Mutational analysis of a nanobody against a DNA polymerase beta domain protein region

The nanobody covered a mixed surface on its target, a DNA polymerase beta domain protein region, where acidic side chains and exposed loop backbone lay beside nonpolar patches on helices and strands. All structures and binding effects described here were predicted by computation, and none was measured experimentally.

Target sequence: MRSFIVEESLNSVRVFWLKRDELIKELHRVAKEVGEKDDKVVKIVLFGSLAEGRAVPGSDADVLILLREDNRRFMDKIPEYLEKFSIDFPVEVFPYTVSEINPLVEEALKKGIVLFERK

Starting nanobody sequence: QVQLVESGGALVQPGGSLRLSCAASGFTFRLSNMRWYRQAPGKEREWVAGISAGRGVPKYEDSVKGRFTISRDDARNTVYLQMNSLKPEDTAVYYCAKRRFGSSDIDAFYWGQGTQVTVSS

Residues are numbered sequentially along each chain, not by an antibody scheme. All mutations were in the nanobody, whose binding loops are CDR1, CDR2 and CDR3. Each candidate was made from, and compared with, the parent sequence, meaning the best design at that point.

1. Asn33Val replaced a CDR1 residue in marginal contact with target Asp60, Pro90, Val91 and Glu92. The mutation was predicted to be strongly deleterious, and no reliable binding geometry emerged. Valine cannot hydrogen-bond through its side chain and may have been poorly suited to a place beside the target's carboxylates.

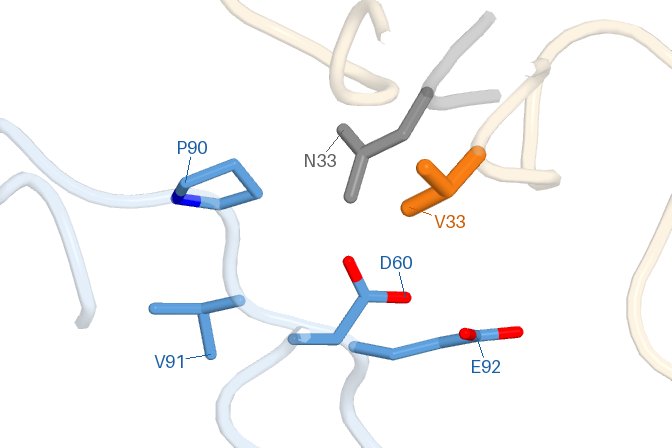
Asn33Val is shown with the old side chain in gray, the new one in orange, and target Asp60, Pro90, Val91 and Glu92 in blue. These views use one predicted model apiece and draw its polar contacts as dashes; the text follows the consensus of the predictions, so the two can differ.

2. Arg35Gln was paired with Val57Asn. Arg35 in CDR1 had formed salt bridges with target Asp60 and Glu92, while Val57 in CDR2 grazed target Asp88. The candidate scored far below the parent sequence and could not be placed with confidence. Loss of the positive charge was a plausible cause, although neither mutation was tested alone.

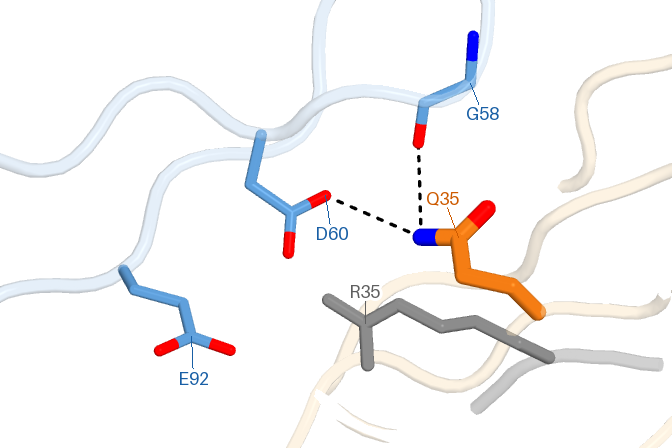
Arg35Gln is shown with target Gly58, Asp60 and Glu92.

3. Arg35Asn, Ala53Arg and Ile106Val altered the same arginine, a CDR2 alanine lightly touching target Leu82, and a CDR3 isoleucine resting against target Phe47 and Leu104. Predicted affinity fell sharply, leaving the binding mode uncertain. A short, neutral asparagine could not reproduce the salt bridges, and added bulk at position 53 or reduced bulk at 106 may have compounded the loss.

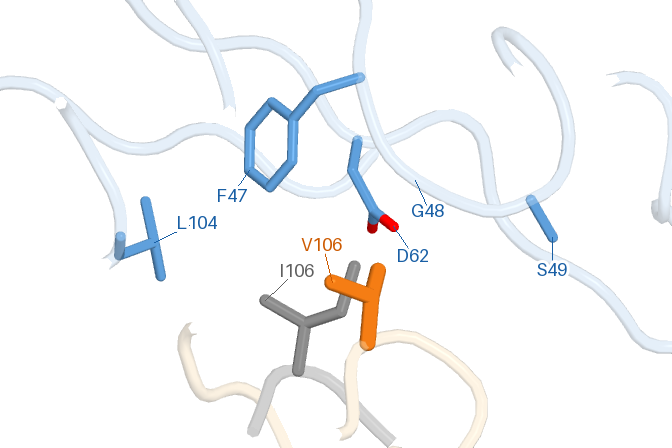
Ile106Val is shown with target Phe47, Gly48, Ser49, Asp62 and Leu104.

4. Asn33His, Arg99Leu and Ser104Ala were combined. Asn33 lay near target Asp60; in CDR3, Arg99 formed a salt bridge with target Asp62 and contacted Glu92, while Ser104 brushed target Pro103 and Leu104. The set was predicted to destabilize the complex severely. No dependable structure resulted, but leucine would presumably have left the acidic patch without a compensating charge.

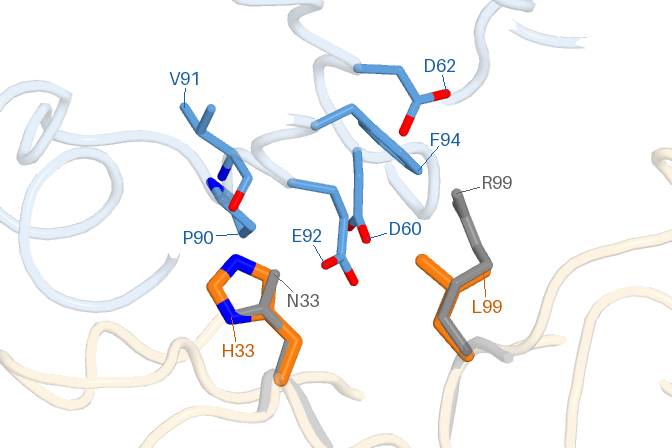
Asn33His and Arg99Leu are overlaid on the earlier design's pose, near target Asp60, Asp62 and Glu92.

5. Leu31Ile, Arg35Ala and Phe101Asp changed a CDR1 contact with target Pro79, the arginine paired with target Asp60 and Glu92, and a CDR3 ring nestled among target Phe74, Met75, Ile78 and Phe94. This candidate was predicted to bind far worse, with no well-defined orientation. Besides removing the arginine, it substituted a carboxylate at a nonpolar site, and either change could have been costly.

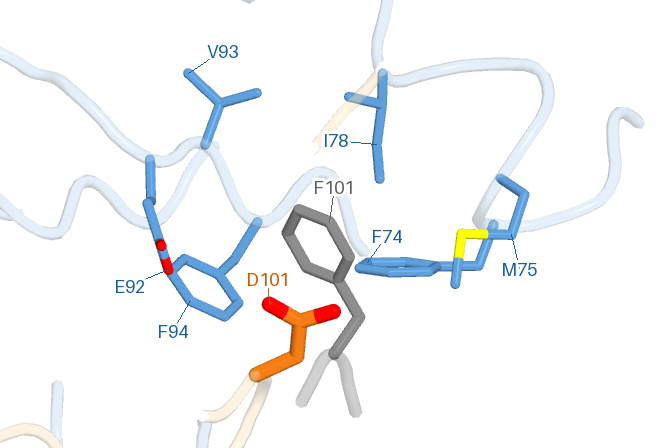
Phe101Asp is shown with target Phe74, Met75, Ile78 and Phe94.

6. Arg35Asn was next combined with Val57Arg and Asp107Trp, replacing the salt-bridging arginine and residues at the fringes of target Asp88 and Arg54, respectively. The predicted effect was strongly deleterious, and new contacts could not be assigned. An arginine added in CDR2 apparently did not make up for the one removed from CDR1, though the bulky tryptophan may also have interfered.

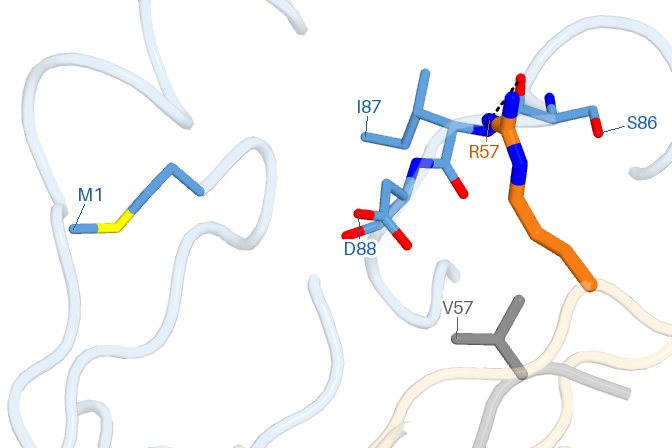
Val57Arg is shown with target Met1, Ser86, Ile87 and Asp88.

7. Leu31Phe enlarged the CDR1 side chain lying against target Pro79. It was predicted to be neutral and was not carried forward. The ring reached target Met75 and Ile78 as well as Pro79, suggesting that this helical patch had room for a larger nonpolar group but did not reward size alone.

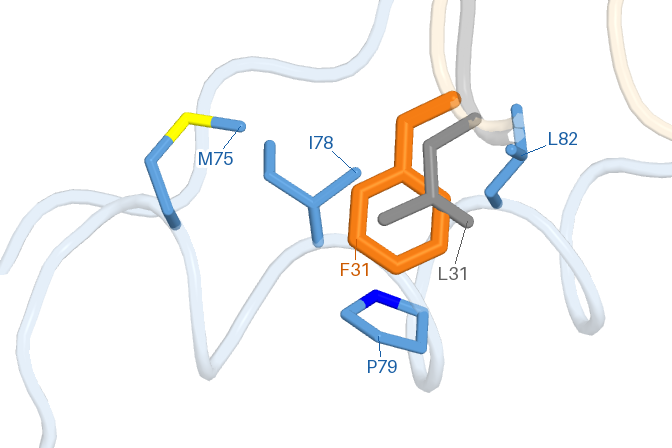
Leu31Phe is shown with target Met75, Ile78, Pro79 and Leu82.

8. Gly54Met in CDR2 and Asp105His in CDR3 replaced residues that had no persistent contact with the target. Predicted affinity rose, and this candidate became the parent sequence. Met54 lay against target Leu82 and Glu83, and His105 against target Glu107. Nanobody Arg55 also met target Ser86 and hydrogen-bonded to its backbone. Wider coverage of the helices and removal of a negative charge near an acidic surface may both have helped.

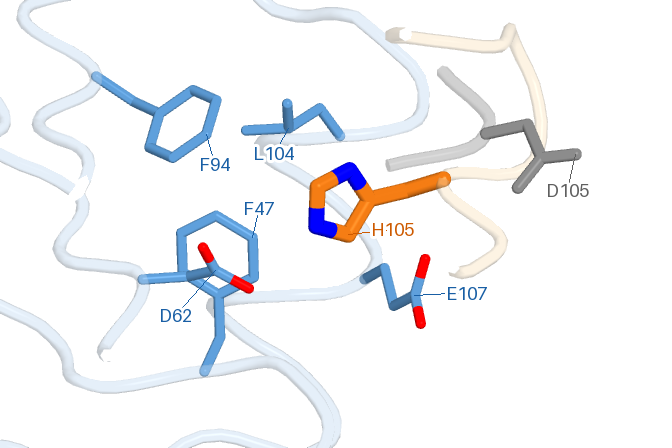
Asp105His is shown with target Phe47, Asp62, Phe94, Leu104 and Glu107.

9. Val57Ile lengthened a CDR2 side chain that skimmed target Ile87 and Asp88. The candidate scored below the parent sequence and was dropped. Ile57 made firmer contact with target Asp88, but the nanobody shifted and its Lys59 lost a hydrogen bond to the backbone of target Pro57. In this background, the displacement may have outweighed the local gain.

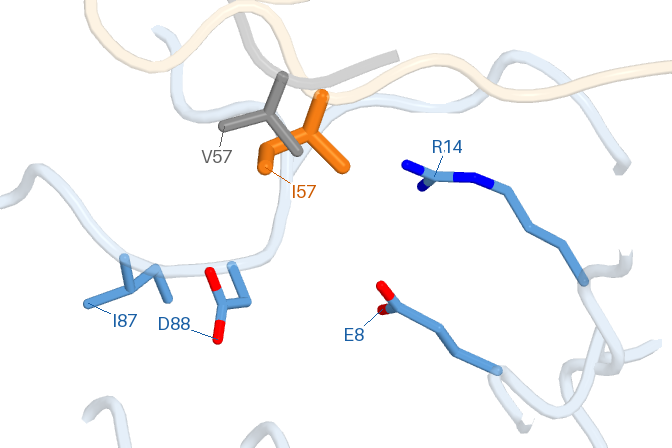
Val57Ile is shown with target Glu8, Arg14, Ile87 and Asp88.

10. Pro58Thr changed a CDR2 residue that did not consistently touch the target. The mutation was predicted to be beneficial and was added to the parent sequence. Thr58 made no lasting contact either, but nanobody Met54 now reached target Pro79 and nanobody Val57 reached target Phe89, while nanobody Arg55 lost its bond to the target Ser86 backbone. Removing proline's backbone constraint may have let the loop settle more favorably.

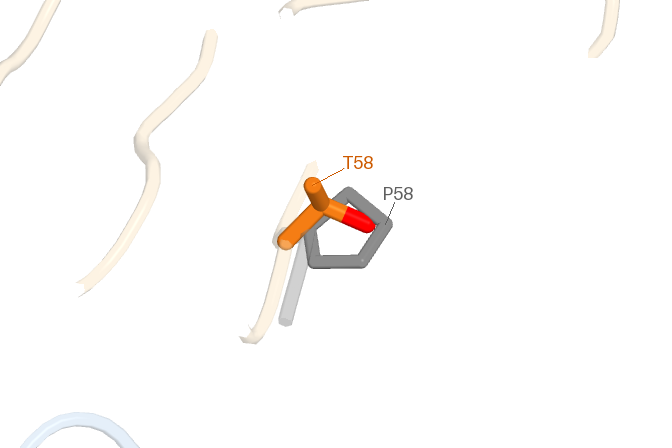
Pro58Thr is shown with no target residue near enough to be drawn.

11. Thr28Ile, Phe101Tyr and Ile106Asp were introduced together. Thr28 had grazed target Met75, Phe101 now rested on target Glu92 and Phe94, and Ile106 lightly touched target Gly48, Asp62 and Leu104. The candidate was predicted to bind worse and was not retained. Ile28 contacted target Met75, Tyr101 lay against target Phe74 and Phe94 and hydrogen-bonded to Tyr96, and Asp106 hydrogen-bonded to target Ser49 and Ser59. Nanobody Arg55 regained its backbone bond, but nanobody Val57 lost target Phe89, and nanobody Asp107 lost a salt bridge with target Arg54. The new hydrogen bonds may not have repaid these losses and the cost of taking polar groups out of water.

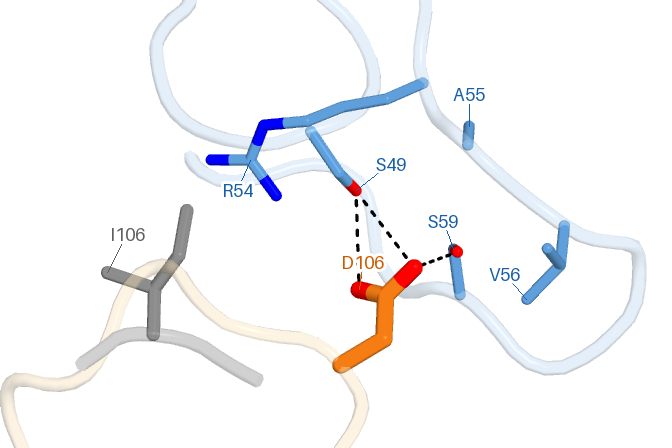
Ile106Asp is shown with the old binder overlaid on the new pose, near target Ser49, Arg54 and Ser59.

12. Arg99Ser and Ser103Glu replaced the CDR3 arginine, now salt-bridged to target Asp60 and Asp62, and a serine bordering target Pro103 and Leu104. A large fall in predicted affinity followed. Ser99 hydrogen-bonded to target Glu92, while Glu103 found no steady partner. Nanobody Asn33 gained contact with target Asp60, nanobody Phe101 exchanged target Glu92 for Phe74, and nanobody Val57 lost target Phe89. A neutral hydrogen bond was probably a poor substitute for the salt bridges, especially with another negative charge nearby.

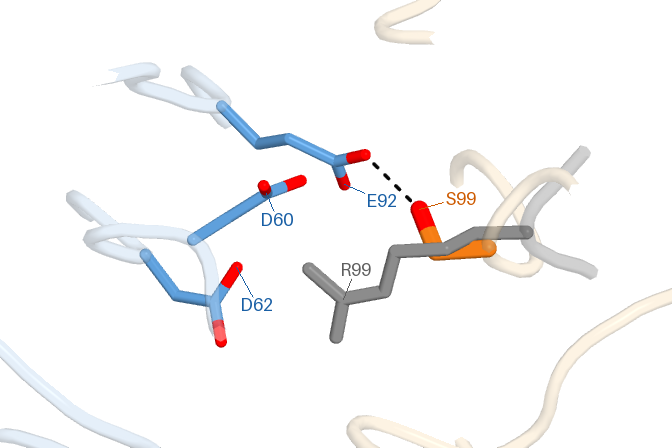
Arg99Ser is shown with target Asp60, Asp62 and Glu92.

13. Leu31Met, Arg99Tyr and Gly102Ile altered the contact with target Met75 and Pro79, the arginine paired with target Asp60 and Asp62, and a glycine without a regular partner. They were predicted to destabilize the complex greatly, and no credible binding mode was found. Tyrosine offered length without positive charge, and replacing glycine may also have restricted the shape of CDR3.

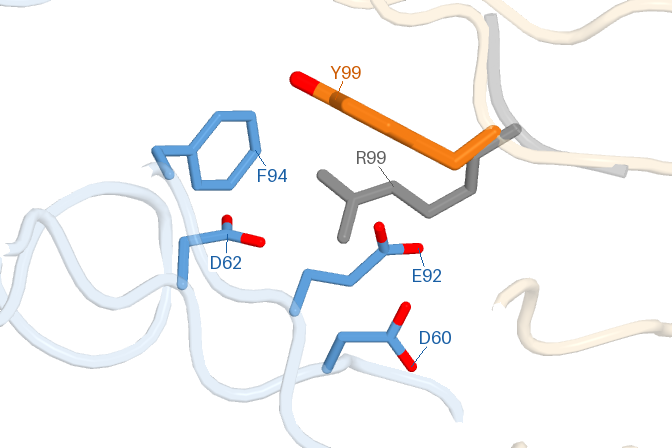
Arg99Tyr is shown with target Asp60, Asp62, Glu92 and Phe94.

14. Arg35Gly, Arg99Ser and Ser103Leu were tested as a group. Arg35 had engaged target Asp60 and the Gly58 backbone, Arg99 had bridged target Asp60 and Asp62, and Ser103 had brushed target Pro103 and Leu104. The candidate scored far below the parent sequence, with its placement unresolved. Removing both arginines probably deprived the acidic patch of its main partners.

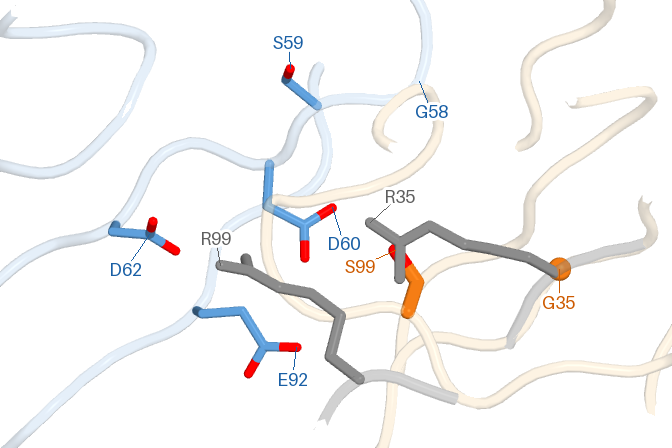
Arg99Ser and Arg35Gly are overlaid on the earlier design's pose, near target Gly58, Asp60, Asp62 and Glu92.

15. Asn33Tyr and Arg99Asn replaced residues that both engaged target Asp60, the former through a hydrogen bond and the latter through salt bridging that extended to target Asp62. Predicted affinity dropped steeply, and no trustworthy interface was obtained. Lost charge pairing, crowding by the tyrosine ring, or both could have been responsible.

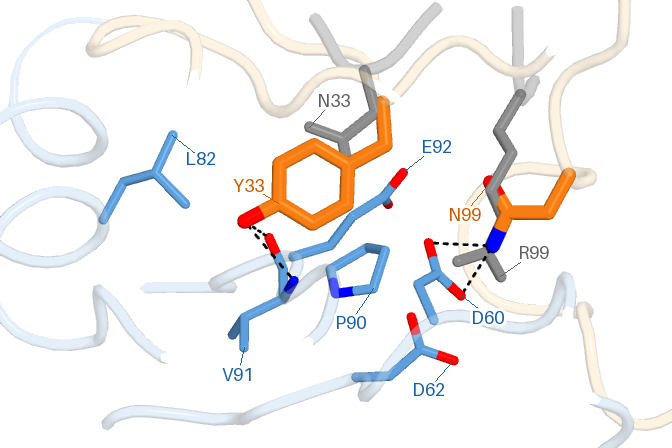
Asn33Tyr and Arg99Asn are shown with target Asp60, Asp62, Pro90, Val91 and Glu92.

16. Arg35His, Met54Tyr and Ser103Tyr changed, respectively, the partner of target Gly58 and Asp60, the methionine against target Pro79 and Leu82, and the serine bordering target Pro103 and Leu104. The combination was predicted to be highly deleterious and gave no reliable structure. Histidine, being shorter and mostly uncharged, was unlikely to stand in for arginine, although the tyrosines could have contributed.

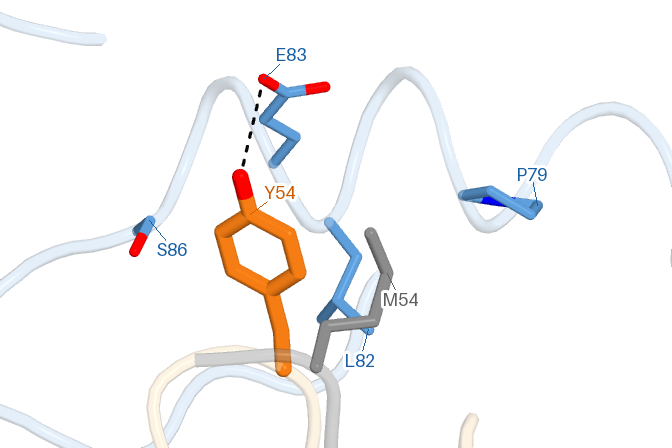
Met54Tyr is shown with target Pro79, Leu82, Glu83 and Ser86.

17. Leu31Ile, Val57Ile and His105Tyr were combined. Leu31 had contacted target Met75 and Pro79, Val57 had contacted target Asp88 and Phe89, and His105 no longer had a steady partner. The candidate was predicted to bind better, and all three mutations were kept. Ile31 additionally reached target Ile78, while Ile57 kept the valine's partners. Tyr105 lay against target Phe47, Gly48, Asp62 and Leu104 and hydrogen-bonded to that aspartate. Hydrogen bonds also formed between nanobody Asn33 and the target Val91 backbone, and between the backbones of nanobody Ser103 and target Leu104. Tyrosine's ring and hydroxyl plausibly suited this mixed site, but no mutation could be credited alone. Val57Ile, unfavorable in candidate 9, may have been accommodated after Pro58Thr or simply outweighed.

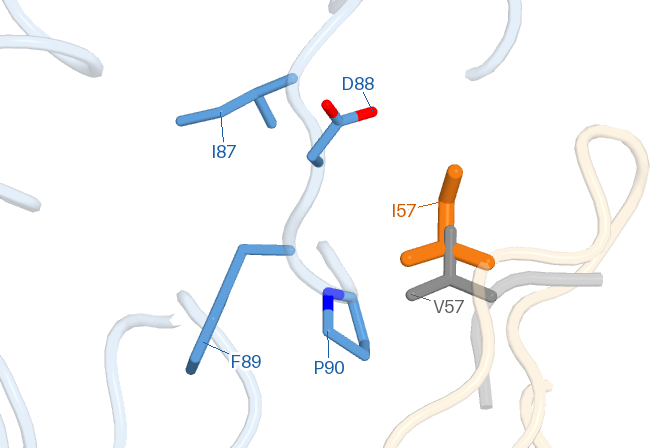
Val57Ile is shown with target Ile87, Asp88, Phe89 and Pro90.

Candidate 17 was the best design overall, carrying Leu31Ile, Gly54Met, Val57Ile, Pro58Thr and Asp105Tyr. It was predicted to bind far better than the starting nanobody, and its interface was modelled with confidence.

Final nanobody sequence: QVQLVESGGALVQPGGSLRLSCAASGFTFRISNMRWYRQAPGKEREWVAGISAMRGITKYEDSVKGRFTISRDDARNTVYLQMNSLKPEDTAVYYCAKRRFGSSYIDAFYWGQGTQVTVSS

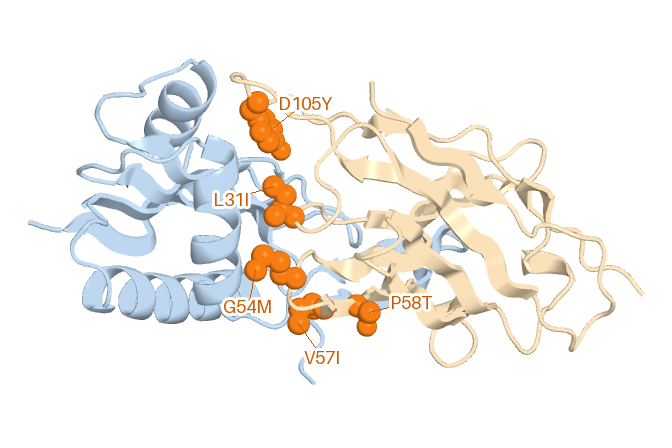
The final complex is shown with the target in pale blue, the nanobody in pale orange, and side chains that differ from the start as orange spheres.

Taken together, the predictions favored a binder that met the target's acidic patch at Asp60 and Asp62 with arginines at nanobody positions 35 and 99 and a small polar asparagine at 33. Every candidate altering one of these fared far worse, although only position 33 was changed alone. In the final model, nanobody Trp47 and Lys59 also engaged the target loop around Pro57, while nanobody Glu61 and Asp107 paired with target Arg14 and Arg54, respectively.

Around this polar center, the predictions favored nonpolar side chains at nanobody positions 31 and 54 against the target helix bearing Pro79, an aliphatic residue at 57 beside target Phe89, and threonine over proline at 58. The best design kept phenylalanine at 101 against target Phe94 and placed tyrosine at 105 near target Phe47 and Asp62. The predictions argued against removing either arginine or replacing Asn33 and, less directly, against adding acidic side chains at nanobody positions 101, 103 or 106.